# Designing a minibinder against a haloacid dehalogenase

The target, a haloacid dehalogenase from Candidatus Amesbacteria (possibly one domain of it): MTQAFIFDLSYTLLFPKDDNYSSVLNDLYRSLSGSRENYDFWEFFKLNHELLDIIGALKPRYPLYVFTSGSIHENPVLKVILDQYFTQVFSAQKDNLPKDKSASYIYLSRIIALRPNEILFIDDQPANITAASAAGINAVLYGSFDKIKKYLSVFMK

The starting binder, 74 residues long: MSRLSPADRDELARRQRDELFESLIELLEAKLDRARRADAAGDDEELERARSIARFLRDYMRANFPGFEERLSQ

Here is the predicted structure of the unmutated complex.
């Protein structure tokens, strides 16, 4: 029985404001941080508010986590928002836990103190879904809000 | 997927278990290497972080893959 949720950040919770941008979101973040000392984060990024509404409904009953690749979650205005929803944010870069290696998910299950089959993981990258599944985690590909809403509806009571 | 035969489910589970074992070995080796580099650089915080993860991985493999040390030494 699912006891906790882990969400990816890039292309799951956070998207580029420019719909034509389709590259690595952490590269956009690093580029802006390196070339502009002070920029409006929300000019370049947007939140998946519909998914956050569902996550807010889950929060009273379930511990919620983020597993991100880079450091965009450390941006101050984003961090304030993530702290409202999530118990902890894990970073592949900071902890040297590759998201496409199943051992990383065993380590996360230890930190969360749950068995892998008690965790639901949502990520937009098929390689990460495969790695989480190999570790025994229930992993669901984020393709669209409508599909993930239907999947998550059973936990919203 | 829930309609896999028992033999097909067993094979899938075996493949996933083999992949997990290889992933654990790879991550353990990466953490030991990171610990050696942190030690050489005098970075005590990174050294302890890497050793803590390596210790966890060894303990996990002892519990879930008994005899793994003999396999590695050969």
């Amino acid at each position: 029985m699912t006891q906790a949720f882990i969400f990816d950040l890039s292309y799951t919770l956070l998207f580029p404001k420019d719909d034509n941008y389709s590259s690595v979101l952490n590269d956009l973040y690093r580029s802006l941080s390196g070339s502009r000392e002070n920029y409006d984060f929300w000019e370049f990024f947007k939140l998946n508010h519909e998914l956050l509404d569902i996550i807010g409904a889950l929060k009273p009953r379930y511990p919620l986590y983020v597993f991100t690749s880079g450091s965009i979650h450390e941006n101050p205005v984003l961090k304030v928002i993530l702290d409202q929803y999530f118990t902890q944010v894990f970073s592949a870069q900071k902890d040297n836990l590759p998201k496409d290696k199943s051992a990383s998910y065993i380590y996360l299950s230890r930190i969360i103190a749950l068995r892998p089959n008690e965790i639901l993981f949502i990520d937009d990258q098929p390689a990460n879904i495969t790695a989480a599944s190999a570790a025994g985690i229930n992993a669901v590909l984020y393709g669209s809000f409508d599909k993930i809403k239907k999947y998550l509806s059973v936990f919203m009571k | 997927m829930s309609r896999l035969s028992p033999a097909d489910r067993d094979e899938l589970a075996r493949r996933q278990r083999d992949e997990l074992f290889e992933s654990l070995i790879e991550l353990l080796e990466a953490k030991l290497d990171r610990a050696r580099r942190a030690d050489a650089a005098g970075d005590d915080e990174e050294l302890e972080r890497a050793r803590s993860i390596a210790r966890f991985l060894r303990d996990y493999m002892r519990a879930n893959f008994p005899g793994f040390e003999e396999r590695l030494s050969q």

The site spans target residues 94 to 111. There K94, D95, S102, A103, I106, Y107, R110 and I111 lie in helices, and N96, L97, P98 and K101 in loops. No binder here has been made or tested, and all structures and outcomes are computed.

Every change is to the binder. Each mutant is built from, and compared with, the best design so far, called the incumbent.

## 1. L20G

Q: L20, in the binder's first helix, rests against target S102 and I106. What happens when its side chain is removed?

A: Predicted affinity decreases sharply, and no reliable binding pose emerges. Glycine probably costs both nonpolar packing and helix stability.

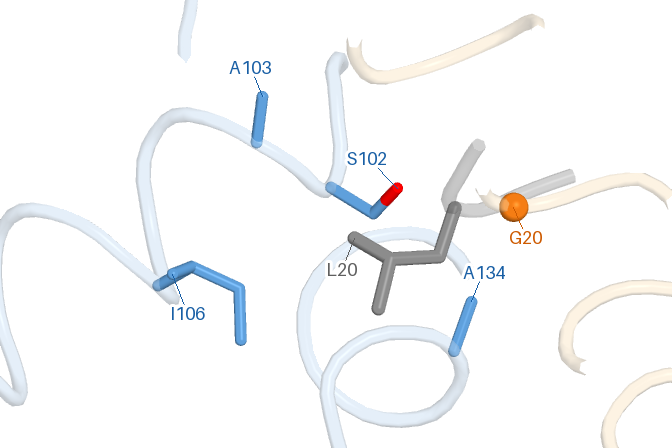
L20G overlaid on the earlier pose, with the old side chain gray, the new residue orange, and target S102, A103, I106 and A134 blue. The close-ups each come from a single predicted structure, whose polar contacts are dashed; the text goes by what most predictions agree on, which may be fewer bonds.

## 2. S23D

Q: S23, also in helix 1, sits against target S102 and A103 and hydrogen-bonds to their backbone. How does aspartate compare?

A: It is strongly disfavored by the calculation, which cannot place the binder with confidence. A spot this close to the target backbone likely suits a small hydroxyl better than a charged group that must shed water.

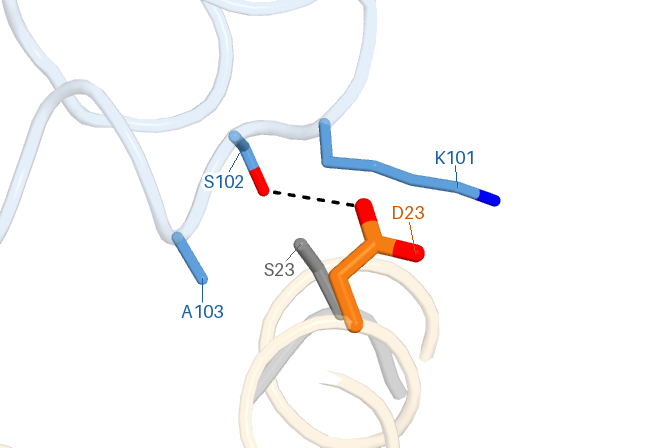
S23D beside target K101, S102 and A103.

## 3. L20Y+S23I

Q: Binder L20 touches target S102 and I106, while binder S23 bonds to the backbone of target S102 and A103. What does enlarging both do?

A: The modelled interaction gets much weaker, leaving the pose uncertain. Crowding is plausible, as is loss of the serine hydroxyl, but the effects of the two changes cannot be separated.

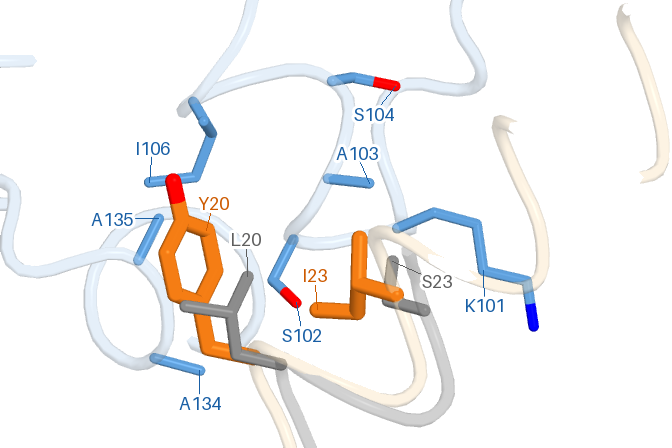
L20Y+S23I overlaid on the earlier pose, with target K101, S102, A103, S104, I106, A134 and A135.

## 4. S23A+K31A

Q: In helix 1, S23 hydrogen-bonds to the target backbone at S102 and A103, and K31 does so at target N96. What if both become alanine?

A: Predicted binding is greatly reduced, with no dependable pose. Alanine favors helices, but its side chain cannot hydrogen-bond, so the binder may lose an anchor at either position or both.

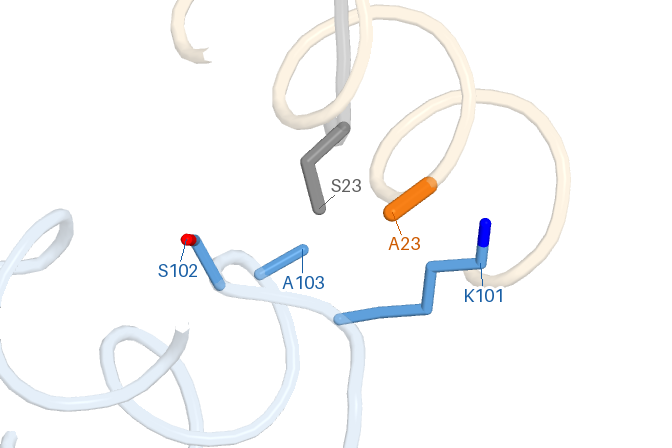
S23A near target K101, S102 and A103.

## 5. Q16L

Q: Q16, in helix 1, leans on target A134, outside the main site. What does leucine do there?

A: This mutant is predicted to bind far more weakly. Its placement is too uncertain for contacts to explain why.

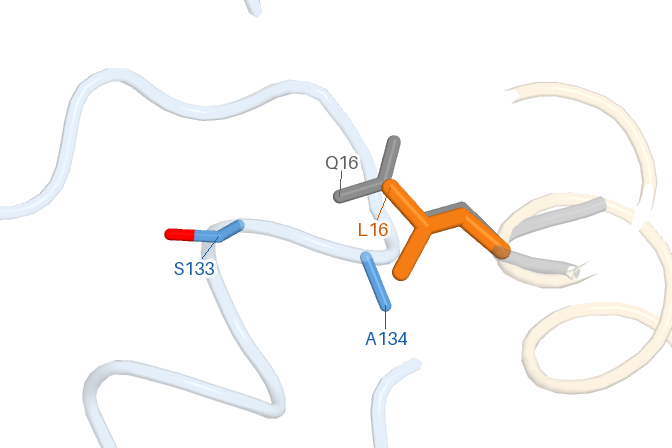
Q16L overlaid on the earlier pose, near target S133 and A134.

## 6. F56W

Q: F56, in the binder's second helix, lies across target I106, Y107 and R110. How does tryptophan fare?

A: Predicted affinity decreases, so the starting design remains the incumbent. No clear pose is found; the larger ring may be too bulky for this patch.

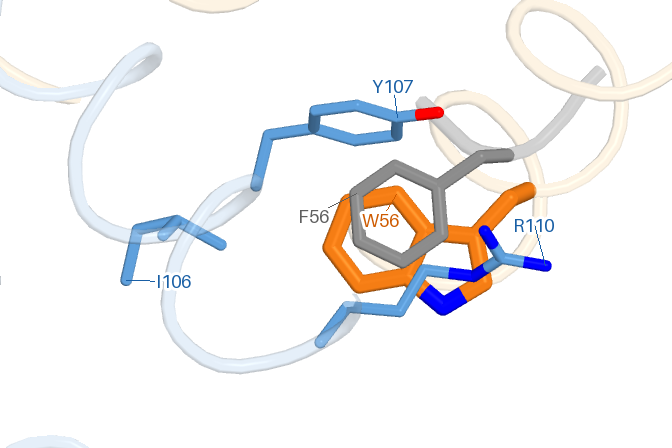
F56W against target I106, Y107 and R110.

## 7. K31Q

Q: K31, in helix 1, touches target N96 and hydrogen-bonds to its backbone. What follows from glutamine?

A: Predicted binding is improved, and K31Q is carried forward. Q31 bonds to the backbone of both target D95 and N96, and its neutral amide, able to donate and accept hydrogen bonds, probably matches this stretch better.

Binder R34 trades its contact with target N96 for a salt bridge to D95, and binder L27 reaches target L97. The gain comes despite binder R49 nearing the like charge of target K94, and binder L20 and S23 losing packing against target I106 and S102, respectively.

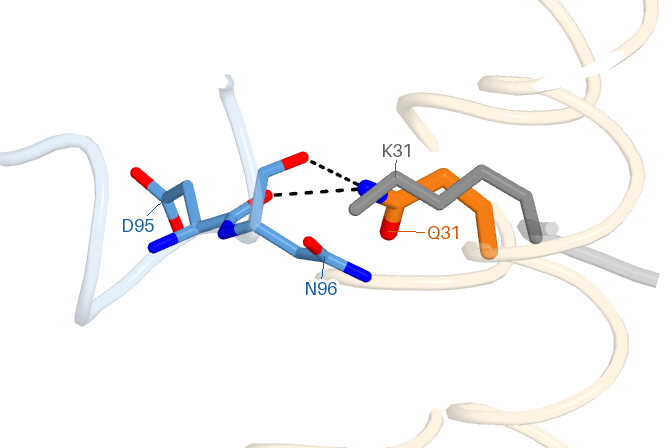
K31Q beside target D95 and N96.

## 8. E19K+R49K

Q: E19, in helix 1, only grazes target S102. R49, in helix 2, forms a salt bridge with target D95 close to target K94. What happens with lysine at both positions?

A: The calculation strongly disfavors the pair. Binder K19 still just brushes target S102, but binder K49 makes no lasting contact, and binder I53 slips off target D95. Losing arginine's salt bridge is a likely cause, although the charge reversal at 19 may contribute.

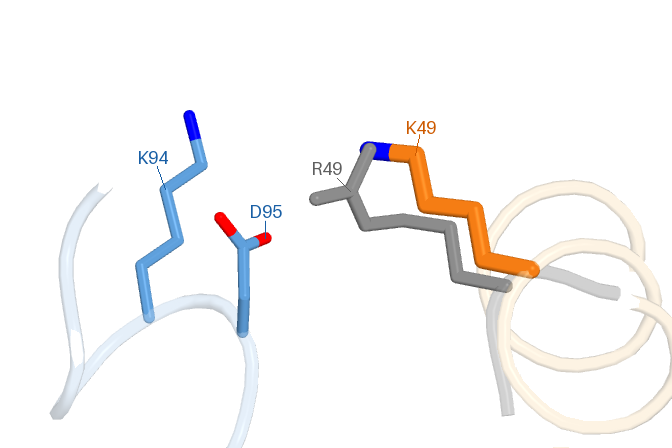
R49K near target K94 and D95.

## 9. Q16R+F56Y

Q: Binder Q16 meets target A134, and binder F56 covers target I106, Y107 and R110. What comes of giving the first a positive charge and the second a hydroxyl?

A: Predicted affinity decreases steeply. With no trustworthy pose to inspect, neither change can be singled out.

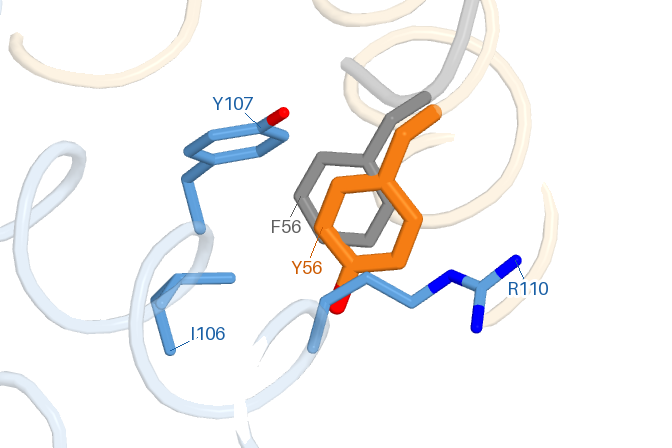
F56Y with target I106, Y107 and R110.

## 10. L27I+A30L

Q: In helix 1, L27 contacts target L97 and A103, while A30 hardly reaches target N96. How do isoleucine and leucine perform in their places?

A: The modelled interaction gets stronger, and both changes join the incumbent. Binder I27 fits against target P98 and A103, and binder L30 against target N96 and P98. Binder S23 shifts its hydrogen bond from the backbone of target S102 to the side chain, and its packing from target A103 to K101. Covering the nonpolar proline ring plausibly helps, though this mutant cannot apportion the credit.

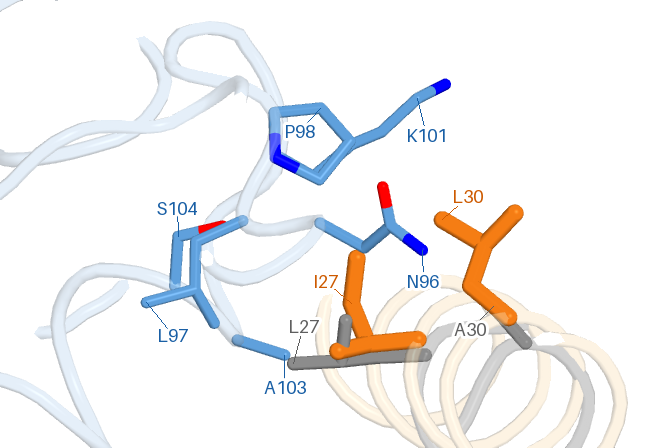
L27I+A30L with target N96, L97, P98, K101, A103 and S104.

## 11. I53V

Q: I53, in helix 2, presses against target D95 and Y107. What does trimming one carbon do?

A: Predicted binding is greatly reduced. V53 keeps target Y107 but loses D95, and binder R49 loses its salt bridge to that aspartate. Isoleucine's extra reach may hold this corner of the interface together.

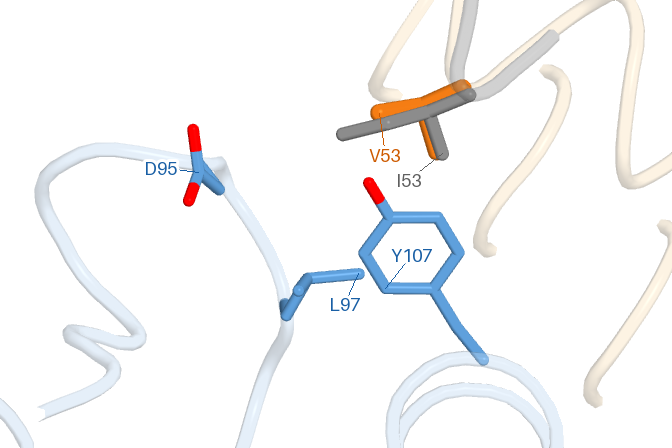
I53V near target D95, L97 and Y107.

## 12. L30Q

Q: L30, in helix 1, covers target N96 and P98. How does a polar side chain of similar size compare?

A: The mutant is predicted to bind more weakly. Q30 merely skims those residues, binder Q31 loses its bond to the target N96 backbone, and binder R34 stops packing against target D95. New hydrogen bonds from binder E19 to target S102 do not compensate, suggesting that the loop prefers a nonpolar partner at 30.

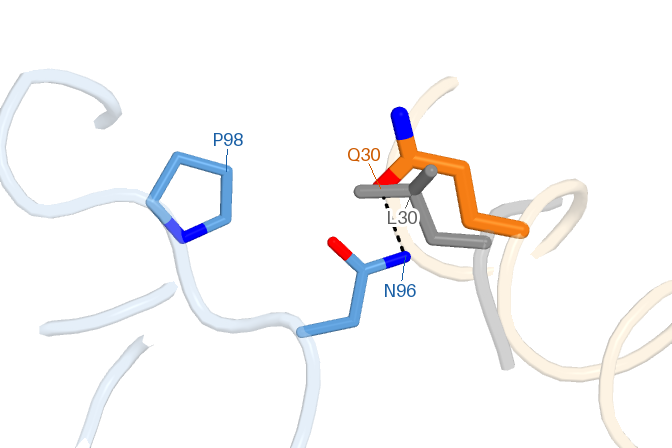
L30Q beside target N96 and P98.

## 13. F56V

Q: F56, in helix 2, still spans target I106, Y107 and R110. What if valine replaces it?

A: Predicted affinity increases, and F56V is kept. V56 touches target Y107 and R110 but not I106. Binder S23 regains its bond to the target S102 backbone while leaving K101, and binder Q16 parts from target A134. A smaller side chain may let the helices seat better, although the contacts alone do not establish this.

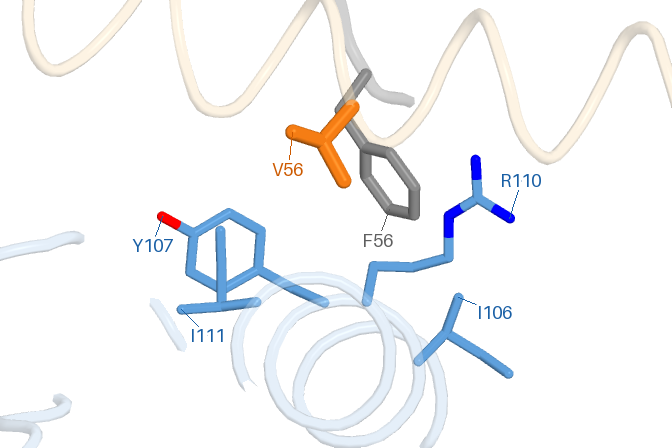
F56V with target I106, Y107, R110 and I111.

## 14. A7D+I27L

Q: In helix 1, A7 has no regular contact with the target, whereas I27 meets target P98, K101 and A103. What is the effect of aspartate at 7 with leucine restored at 27?

A: Predicted binding is essentially unchanged, and the incumbent stays. D7 remains off the interface, and L27 touches target L97 and A103. Binder E26 loses its packing and salt bridge with target K101, while binder L24 gains target I106, perhaps an even trade.

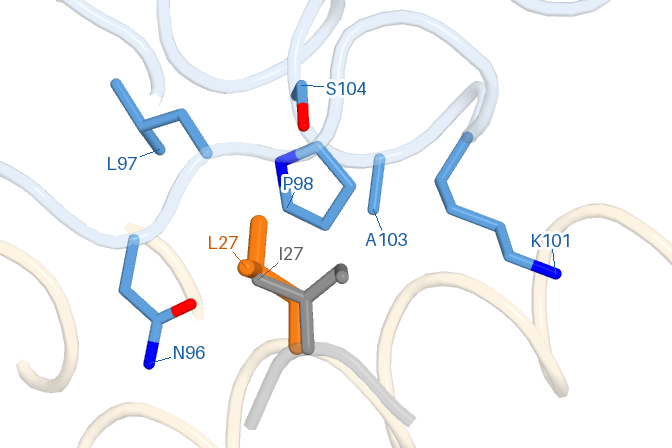
I27L with target N96, L97, P98, K101, A103 and S104.

## 15. V56Y

Q: V56, in helix 2, rests on target Y107 and R110. How does tyrosine compare?

A: The modelled interaction gets weaker, even though Y56 keeps those contacts and adds target I106. As with phenylalanine and tryptophan, aromatic bulk seems to fit poorly here.

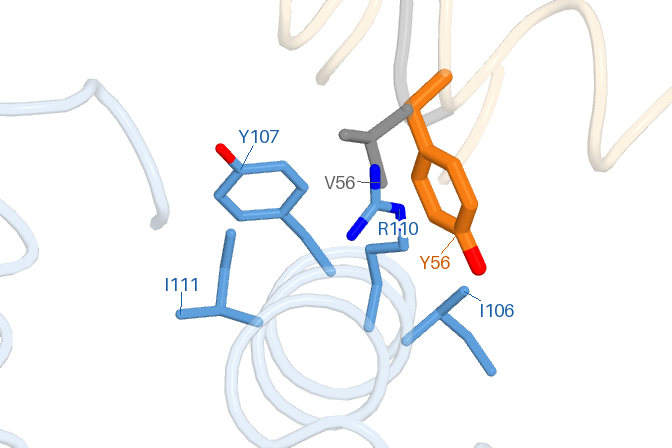
V56Y with target I106, Y107, R110 and I111.

## 16. Q16R

Q: Q16, in helix 1, no longer has a steady partner on the target. What does arginine do now?

A: Predicted affinity stays about the same, so the change is not kept. R16 also finds no partner, which probably explains the tolerance, while binder L24 picks up target I106. This hints that F56Y hurt mutant 9, but the incumbent then still touched the target through Q16.

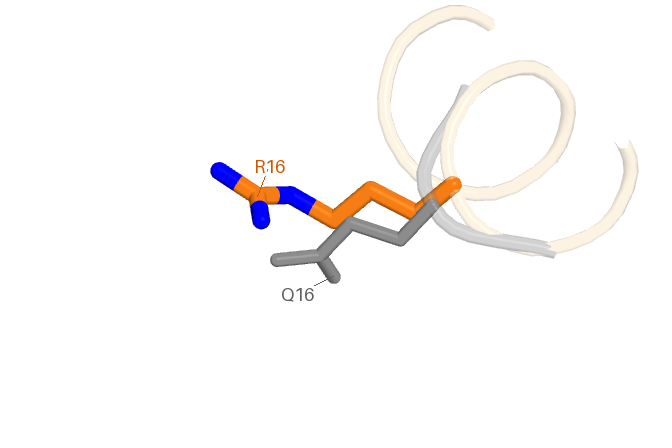
Q16R, with no target residue near enough to draw.

## The resulting design

The best design is mutant 13, which carries L27I+A30L+K31Q+F56V. It has a confidently modelled interface and is predicted to bind far more tightly than the start.

Its sequence: MSRLSPADRDELARRQRDELFESLIEILELQLDRARRADAAGDDEELERARSIARVLRDYMRANFPGFEERLSQ

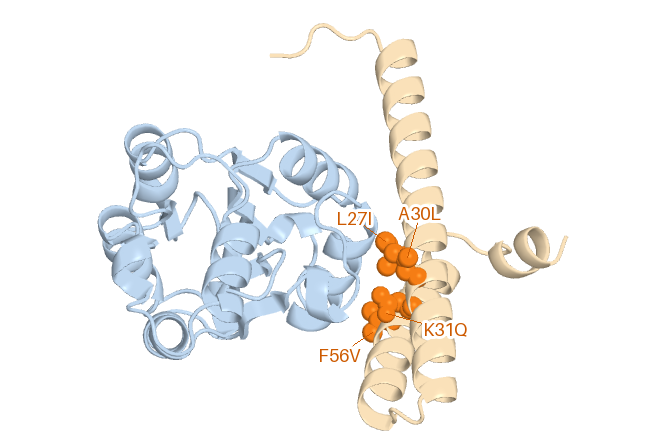
The final complex, with the target pale blue, the binder pale orange, and side chains that differ from the start as orange spheres.

## What this target wants

On binder helix 1, the predictions favor neutral side chains that hydrogen-bond to the target backbone: serine at 23 for target S102 and A103, and glutamine at 31 for target D95 and N96. Around them they favor aliphatic residues: leucine at 30 over target P98, isoleucine or leucine at 27 against target A103, and leucine at 20 against target S102. Binder L24 also touches target A103, and binder E26 pairs with target K101.

Target D95 forms salt bridges with binder R34 and R49 in the favored design. On helix 2, the predictions prefer isoleucine at 53, spanning target D95 and Y107, and compact valine at 56 against target Y107 and R110. Binder L57 and Y60, never varied, meet target Y107 and I106, respectively.

The calculations disfavor glycine at binder position 20, aspartate at 23, glutamine at 30, valine at 53, aromatic rings at 56 and, in the starting design, leucine at 16. Replacing R49 also looks risky, though it is tried only alongside another change.